Client: My target is the DRBM domain of Arabidopsis thaliana Ribonuclease 3-like protein 2: EPIVTLDDLQKQPQPVSMLFKLCHKHKKRIDIKNWKDGNVSIAVIYLDDELLASGRAENKDIARLIAAKEALRKLSE

My starting minibinder is: MSAKEEEALVKRRRREIRRIGEEALDEIQGKSPAETRRIIIEALRRLEQYRNRPKLRRAYEKWRNLLLEVLRRNQ

Backbone model:
């Protein structure tokens, strides 16, 4: 059974929080790290220590949001 | 080499790929666009040794794509 269902994708009011809750529920290690490239923030999400998704935006929270939405999408496939 | 030893080697190589990517992202902090380009190009060169390794393909491609996106911004 996939970690993220189609229902989960449709219920994304808090993508970062949802991602972490679903991964912990399925006993998967999830982590997020951040870097900057000039004025752009880069967020990278790891699932079991491997790069799953990333996001870029000038605002760090937006970069994290983008990465989390991409991660949720990849985990639904 | 046993199946267990091969699995350990693959895991070690995946950590190396992640390390190359993370070290590049650490190094570009505070650097000029020209310096950033040089750092990212070198990281991409180091990653090329993993390009045609089937068990490492996912890790290689994901890090390569991320670094290429950084490079694209610095044209």
């Amino acid at each position: 059974e996939p970690i993220v269902t189609l229902d989960d994708l449709q219920k994304q009011p808090q993508p970062v929080s949802m991602l972490f809750k679903l991964c912990h529920k399925h006993k998967k290690r999830i982590d997020i790290k951040n870097w900057k490239d000039g004025n752009v923030s880069i967020a990278v999400i790891y699932l079991d220590d491997e790069l799953l998704a990333s996001g870029r935006a000038e605002n760090k929270d937006i970069a994290r949001l983008i990465a989390a939405k991409e991660a949720l999408r990849k985990l639904s496939e | 080499m046993s199946a267990k030893e091969e699995e350990a080697l693959v895991k070690r190589r995946r950590r190396e790929i992640r390390r190359i990517g993370e070290e590049a992202l650490d190094e570009i902090q505070g650097k000029s666009p020209a310096e950033t380009r040089r750092i990212i190009i070198e990281a991409l060169r180091r990653l090329e040794q993993y390009r045609n390794r089937p068990k490492l393909r996912r890790a290689y491609e994901k890090w390569r794509n991320l670094l290429l996106e950084v490079l694209r911004r610095n044209q």

Where do they meet?

Consultant: Binder helices 1 and 3 lie across the target's strands, where Trp35, Ile42, Val44, Tyr46 and Leu51 sit among charged residues. Every structure and binding outcome here is predicted from a modeled interface, not measured.

Client: Take the starting binder as the template. What about p.Leu25Val with p.Val70Gly?

Consultant: Leu25, in helix 1, rests on target Trp35; Val70, in helix 3, grazes target Asp37, Ile42 and Arg56. Predicted affinity falls sharply, and no reliable pose emerges. Both mutations remove nonpolar bulk, and glycine may also weaken the helix.

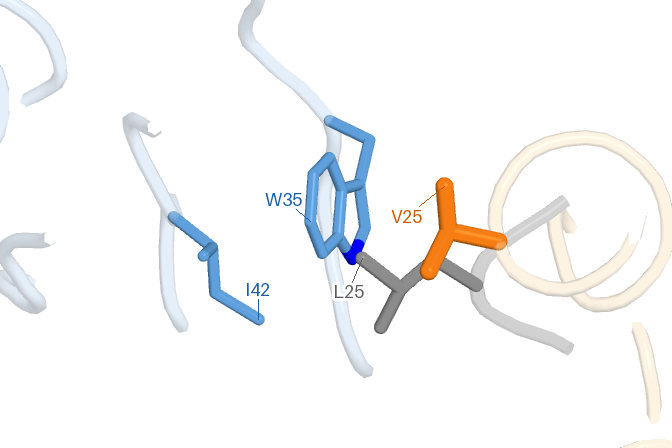
Binder p.Leu25Val, old side chain gray and new orange, with target Trp35 and Ile42 in blue. Throughout, dashed lines are the polar contacts of just the one model drawn; the discussion ignores those that don't recur across predictions.

Client: And p.Leu25Arg, p.Gln29Ile and p.Lys62Arg?

Consultant: Leu25 meets target Trp35, while loop residue Gln29 and helix 3's Lys62 hydrogen-bond to the target backbone at Lys36 and Leu51, respectively. The calculation strongly disfavors this variant and cannot place it confidently. Isoleucine cannot make glutamine's bond, which may contribute.

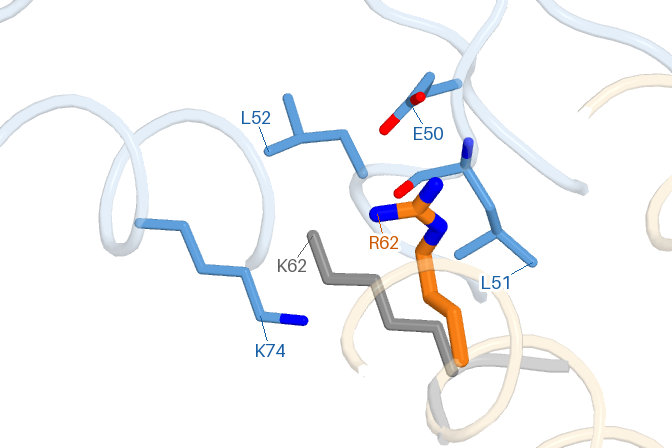
Binder p.Lys62Arg, overlaid on the template pose, near target Leu51 and Lys74.

Client: How about p.Leu25Ile with p.Asp26Lys?

Consultant: Both original residues contact target Trp35, Asp26 through a hydrogen bond. The predicted effect is strongly negative, with no dependable pose. Lysine cannot accept a bond from the indole NH, a possible cause.

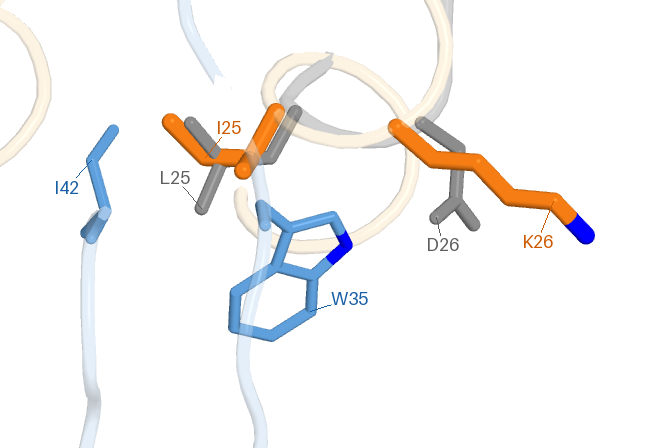
Binder p.Leu25Ile and p.Asp26Lys, overlaid on the template pose, beside target Trp35.

Client: What about p.Leu25Val with p.Gln29Arg?

Consultant: Leu25 touches target Trp35, and Gln29 target Lys36. Predicted affinity decreases greatly, leaving the pose uncertain. Valine's short reach and poor fit in helices could matter.

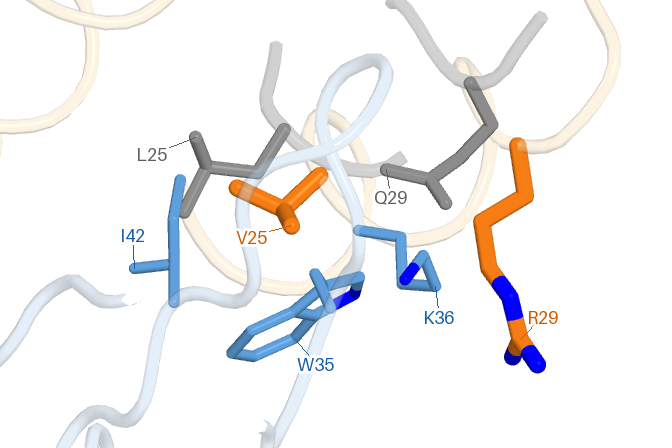
Binder p.Gln29Arg and p.Leu25Val with target Trp35 and Lys36.

Client: In helix 3, p.Leu66Tyr with p.Val70Asp?

Consultant: Leu66 skims target Ile42, Val44, Leu51 and Ser54; Val70 lies near target Asp37. The pair is predicted to destabilize the complex severely. Without a trustworthy pose, crowding and acid-acid repulsion remain guesses.

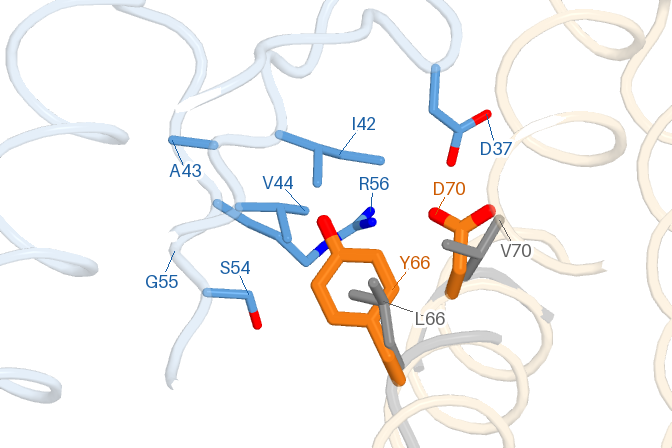
Binder p.Leu66Tyr and p.Val70Asp, overlaid on the template pose, near target Asp37, Ile42 and Val44.

Client: What do p.Arg14Met, p.Glu22Asp and p.Gln29Arg do?

Consultant: In helix 1, Arg14 lacks a steady partner, while Glu22 salt-bridges target Lys33, touches Trp35 and hydrogen-bonds to Tyr46. Gln29 holds target Lys36. Predicted affinity falls. Asp22 keeps the same partners, Met14 reaches target Glu50, and Arg29 bonds to the backbone of target Asn34 instead. That shift might be costly, but no mutation is isolated.

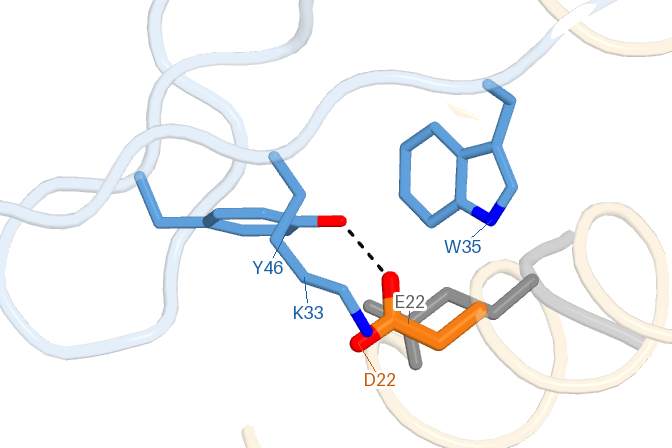
Binder p.Glu22Asp with target Lys33, Trp35 and Tyr46.

Client: And p.Glu22Tyr, p.Gln29Tyr and p.Leu66Ser?

Consultant: Glu22 bonds to target Lys33 and Tyr46, Gln29 to target Lys36, and Leu66 brushes the nonpolar patch. This variant is heavily disfavored, with no convincing placement. Bulky rings may fit those polar sites poorly.

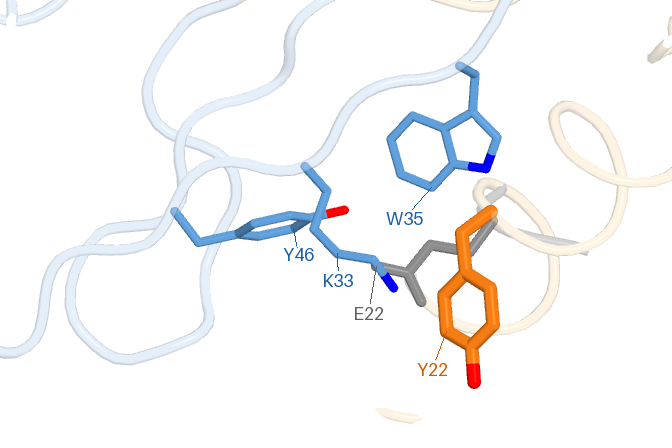
Binder p.Glu22Tyr, overlaid on the template pose, with target Lys33, Trp35 and Tyr46.

Client: What about p.Glu22Met with p.Thr36Arg?

Consultant: Glu22 links target Lys33 and Tyr46; Thr36, in helix 2, just reaches target Asp37. Predicted affinity falls steeply, and the pose is unresolved. Losing the carboxylate is a plausible cause.

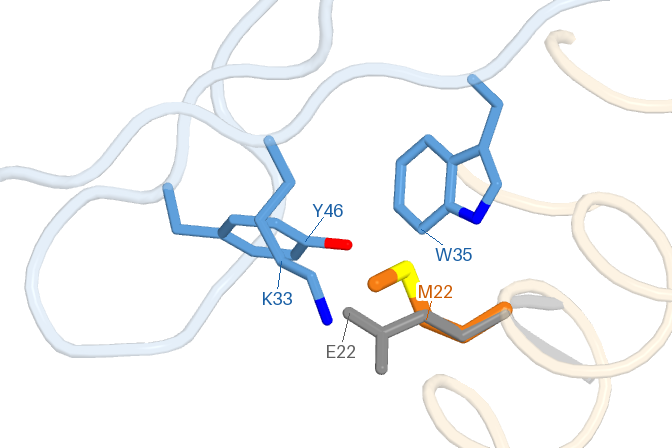
Binder p.Glu22Met, overlaid on the template pose, with target Lys33, Trp35 and Tyr46.

Client: How about p.Arg14Asn with p.Arg73Asn?

Consultant: Arg14 has no lasting contact; Arg73, in helix 3, lies against target Val40 and Arg56. Predicted affinity rises, making this the template. Asn14 grazes target Glu50, and Asn73 target Asp37 and Arg56. Relief of repulsion near Arg56 may help, though either mutation could be responsible.

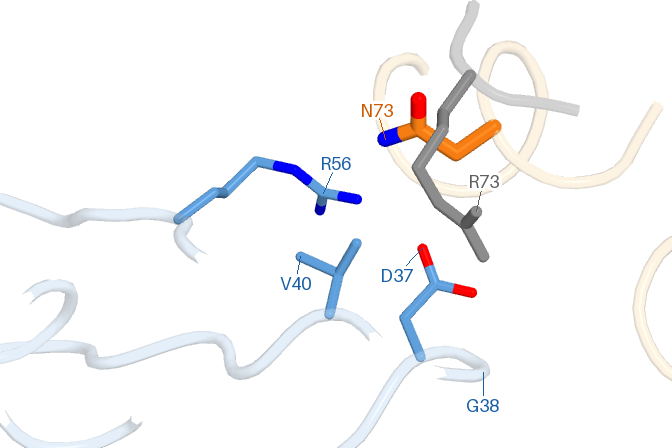
Binder p.Arg73Asn with target Asp37, Val40 and Arg56.

Client: And p.Glu22Val, p.Leu25Met and p.Leu66Asn?

Consultant: Glu22 still bonds to target Lys33 and Tyr46, Leu25 meets target Trp35, and Leu66 skirts the nonpolar patch. The predicted effect is very negative, with no credible pose. Valine's inability to replace the acid's bonds may contribute.

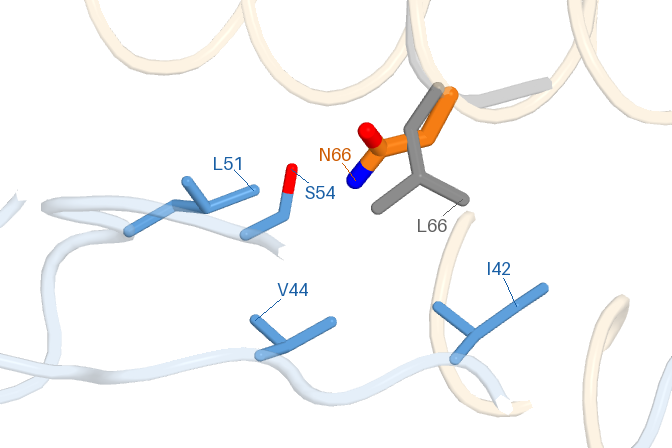
Binder p.Leu66Asn, overlaid on the template pose, near target Ile42, Val44 and Leu51.

Client: What about p.Leu25Met with p.Lys62Phe?

Consultant: Leu25 sits on target Trp35; Lys62 touches target Leu51, close to the target's positive Lys74. The pair is predicted to stabilize the complex and joins the template. Met25 keeps Trp35, while Phe62 covers target Val44, Leu51 and Ser54. Trading a repelled charge for nonpolar contact plausibly helps. Elsewhere, binder Trp63 shifts onto Trp35, binder Asn73 hydrogen-bonds to target Asp37, and binder Glu22 loses its salt bridge.

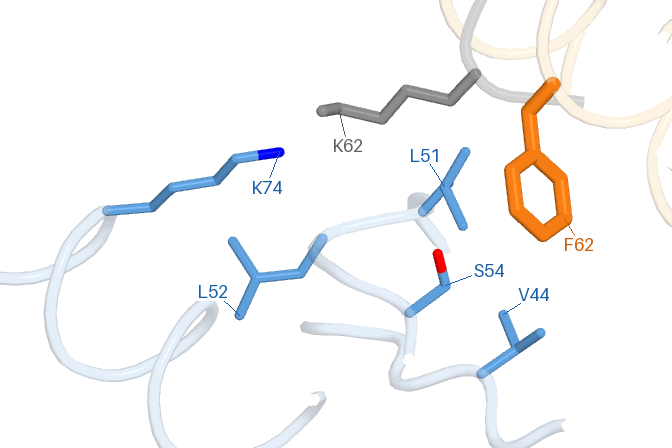
Binder p.Lys62Phe with target Val44, Leu51, Ser54 and Lys74.

Client: Then p.Glu22Ile with p.Leu66Trp?

Consultant: Glu22 hydrogen-bonds to target Tyr46; Leu66 lightly contacts target Ile42 and Arg56. Predicted affinity decreases sharply, and placement is unreliable. Isoleucine cannot make that bond, and tryptophan may be too large.

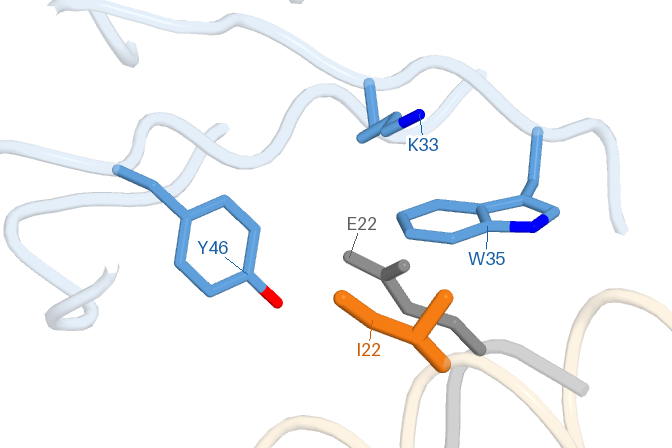
Binder p.Glu22Ile with target Lys33, Trp35 and Tyr46.

Client: What about p.Glu22Asp, p.Val70Ile and p.Asn73Arg?

Consultant: Glu22 contacts target Lys33, Trp35 and Tyr46; Val70 and Asn73 meet target Asp37. The calculation favors this variant, which becomes the template. Asp22 retains the Tyr46 bond, Ile70 leans on Asp37, and Arg73 salt-bridges it. The restored arginine now faces an acid rather than target Arg56, suggesting that its value depends on its neighbors. Asp22 also appears in a disfavored variant, so its own effect is unclear.

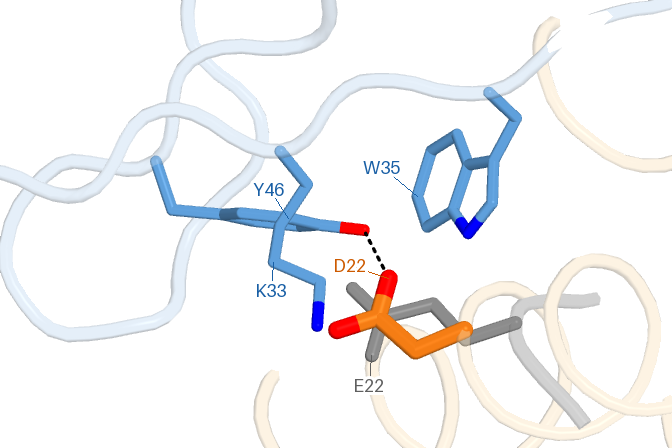
Binder p.Glu22Asp beside target Lys33, Trp35 and Tyr46.

Client: And p.Arg18Val, p.Asp26Gly and p.Leu66Tyr?

Consultant: Arg18, in helix 1, salt-bridges target Asp31 and Asp49; Asp26 bonds to target Trp35; Leu66 touches target Ile42. Predicted affinity falls a long way, with no secure pose. Stripping helix 1 of those polar anchors probably contributes.

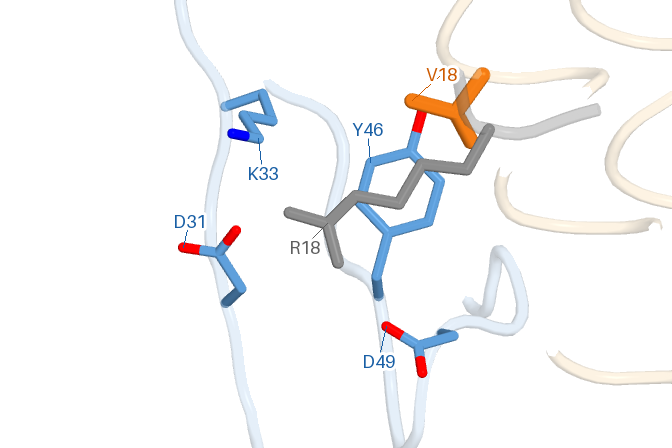
Binder p.Arg18Val with target Asp31, Tyr46 and Asp49.

Client: How about p.Asp22Met, p.Met25Phe and p.Ile70Arg?

Consultant: The originals contact target Tyr46, Trp35 and Asp37, respectively. This set is predicted to destabilize the complex greatly. Phe25 touches Trp35 and Asp37, and Arg70 salt-bridges Asp37, but Met22, lying against target Lys33 and Trp35, lacks the Tyr46 bond. That loss may outweigh the gains, even though binder Trp63 now bonds to Tyr46.

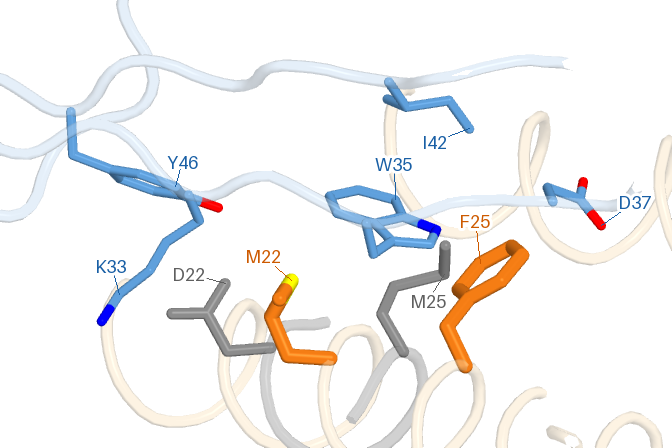
Binder p.Asp22Met and p.Met25Phe with target Lys33, Trp35, Asp37 and Tyr46.

Client: What about p.Arg18Met with p.Arg73Glu?

Consultant: Arg18 pairs with target Asp31 and Asp49, and Arg73 with target Asp37. The predicted effect is strongly negative. Met18 touches target Tyr46, Asp49 and Glu50 without salt bridges, and Glu73 puts negative charge beside Asp37. Charge matching likely suffers at both sites.

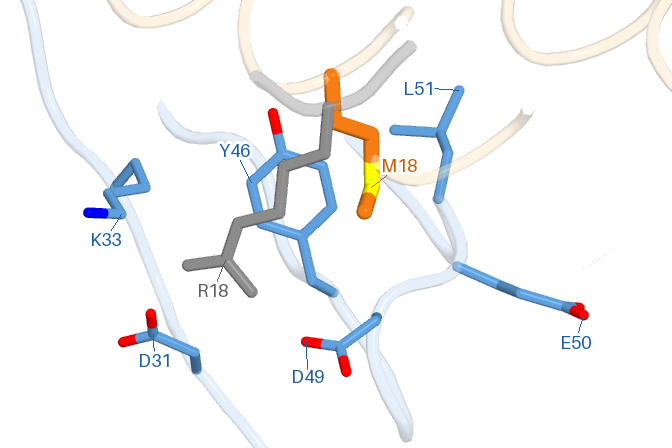
Binder p.Arg18Met with target Asp31, Tyr46, Asp49 and Glu50.

Client: And p.Phe62Ala with p.Ile70Val?

Consultant: Phe62 covers target Val44, Leu51 and Ser54; Ile70 meets target Asp37. Predicted affinity is essentially unchanged, so the template stays. Ala62 keeps only Leu51, and Val70 makes glancing contacts. New salt bridges, from binder Asp22 to target Lys33 and binder Arg58 to target Glu50, may compensate.

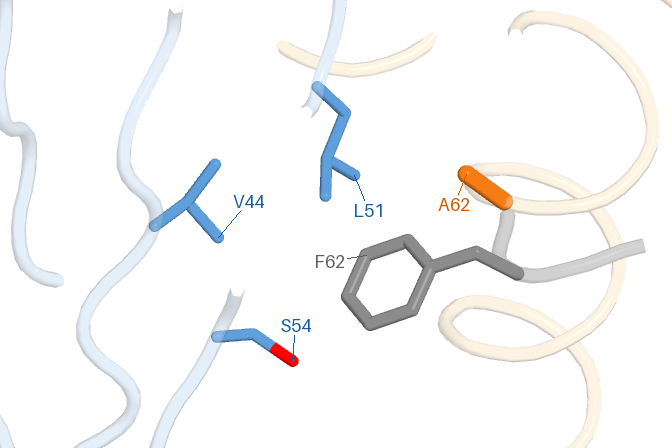
Binder p.Phe62Ala with target Val44, Leu51 and Ser54.

Client: How about p.Asp22Phe with p.Asp26Ser?

Consultant: These aspartates hydrogen-bond to target Tyr46 and Trp35, respectively. The calculation strongly disfavors the pair. The binder adopts a different pose, with Phe22 on target Ile42 and Arg56, and Ser26 without a steady partner. The acids may help hold helix 1 in register.

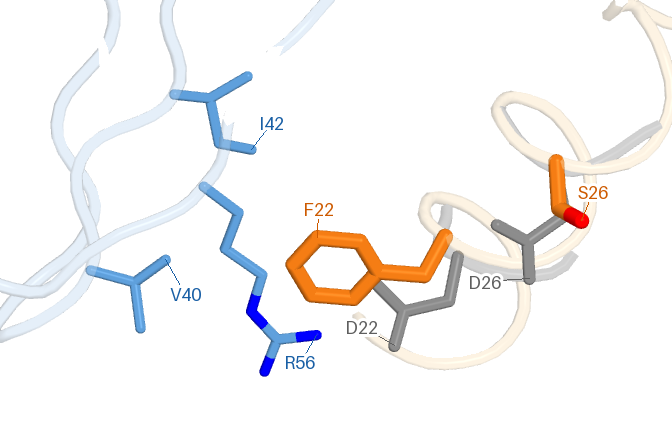
Binder p.Asp22Phe and p.Asp26Ser, with the old binder overlaid on the new pose, and target Ile42 and Arg56.

Client: What about p.Arg18Ile, p.Asp26Ser and p.Phe62Tyr?

Consultant: Arg18 bridges target Asp31 and Asp49, Asp26 bonds to target Trp35, and Phe62 covers the patch around target Leu51. Predicted affinity decreases greatly. Tyr62 keeps the ring's contacts, but Ile18 merely touches target Tyr46, Asp49 and Glu50, and Ser26 meets Trp35 without bonding. The lost polar interactions seem the likelier cause.

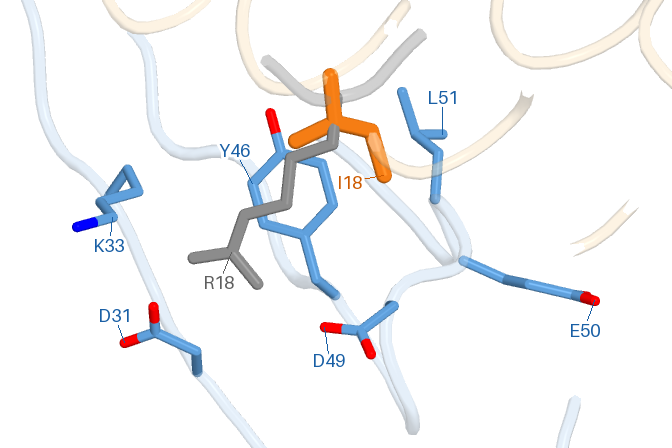
Binder p.Arg18Ile with target Asp31, Tyr46, Asp49 and Glu50.

Client: Which design comes out best overall?

Consultant: The template carrying p.Arg14Asn, p.Glu22Asp, p.Leu25Met, p.Lys62Phe and p.Val70Ile, whose predicted affinity is far above the start's: MSAKEEEALVKRRNREIRRIGDEAMDEIQGKSPAETRRIIIEALRRLEQYRNRPKLRRAYEFWRNLLLEILRRNQ

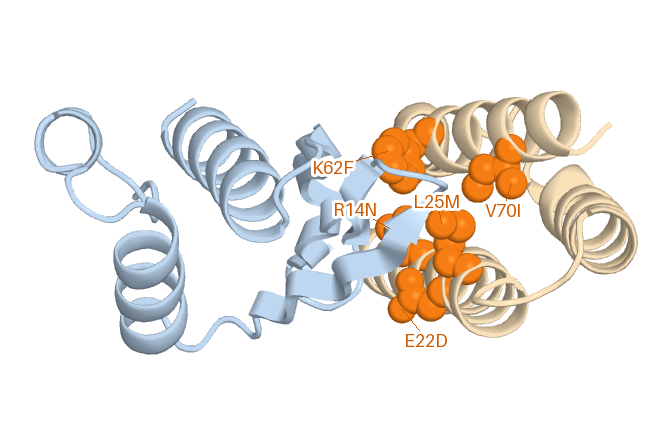
The final complex, target pale blue and binder pale orange, with side chains that differ from the start as orange spheres.

Client: So what does this target want from a binder?

Consultant: On binder helix 1, the predictions favor Arg18 between target Asp31 and Asp49, an acid at 22 bonding to target Tyr46, and methionine or leucine at 25 alongside Asp26, both against target Trp35. In the loop, they favor keeping Gln29 on the backbone of target Lys36.

On helix 3, they favor Phe62 over target Val44 and Leu51, though alanine is tolerated alongside Val70. They also favor Leu66 against target Ile42, with isoleucine or valine at 70 and Arg73 at target Asp37.

They disfavor variants that replace binder Arg18, Asp26, Gln29 or Leu66, remove the acid at 22, or place an acid beside target Asp37. Because the mutations come in groups, each single-position preference remains an inference.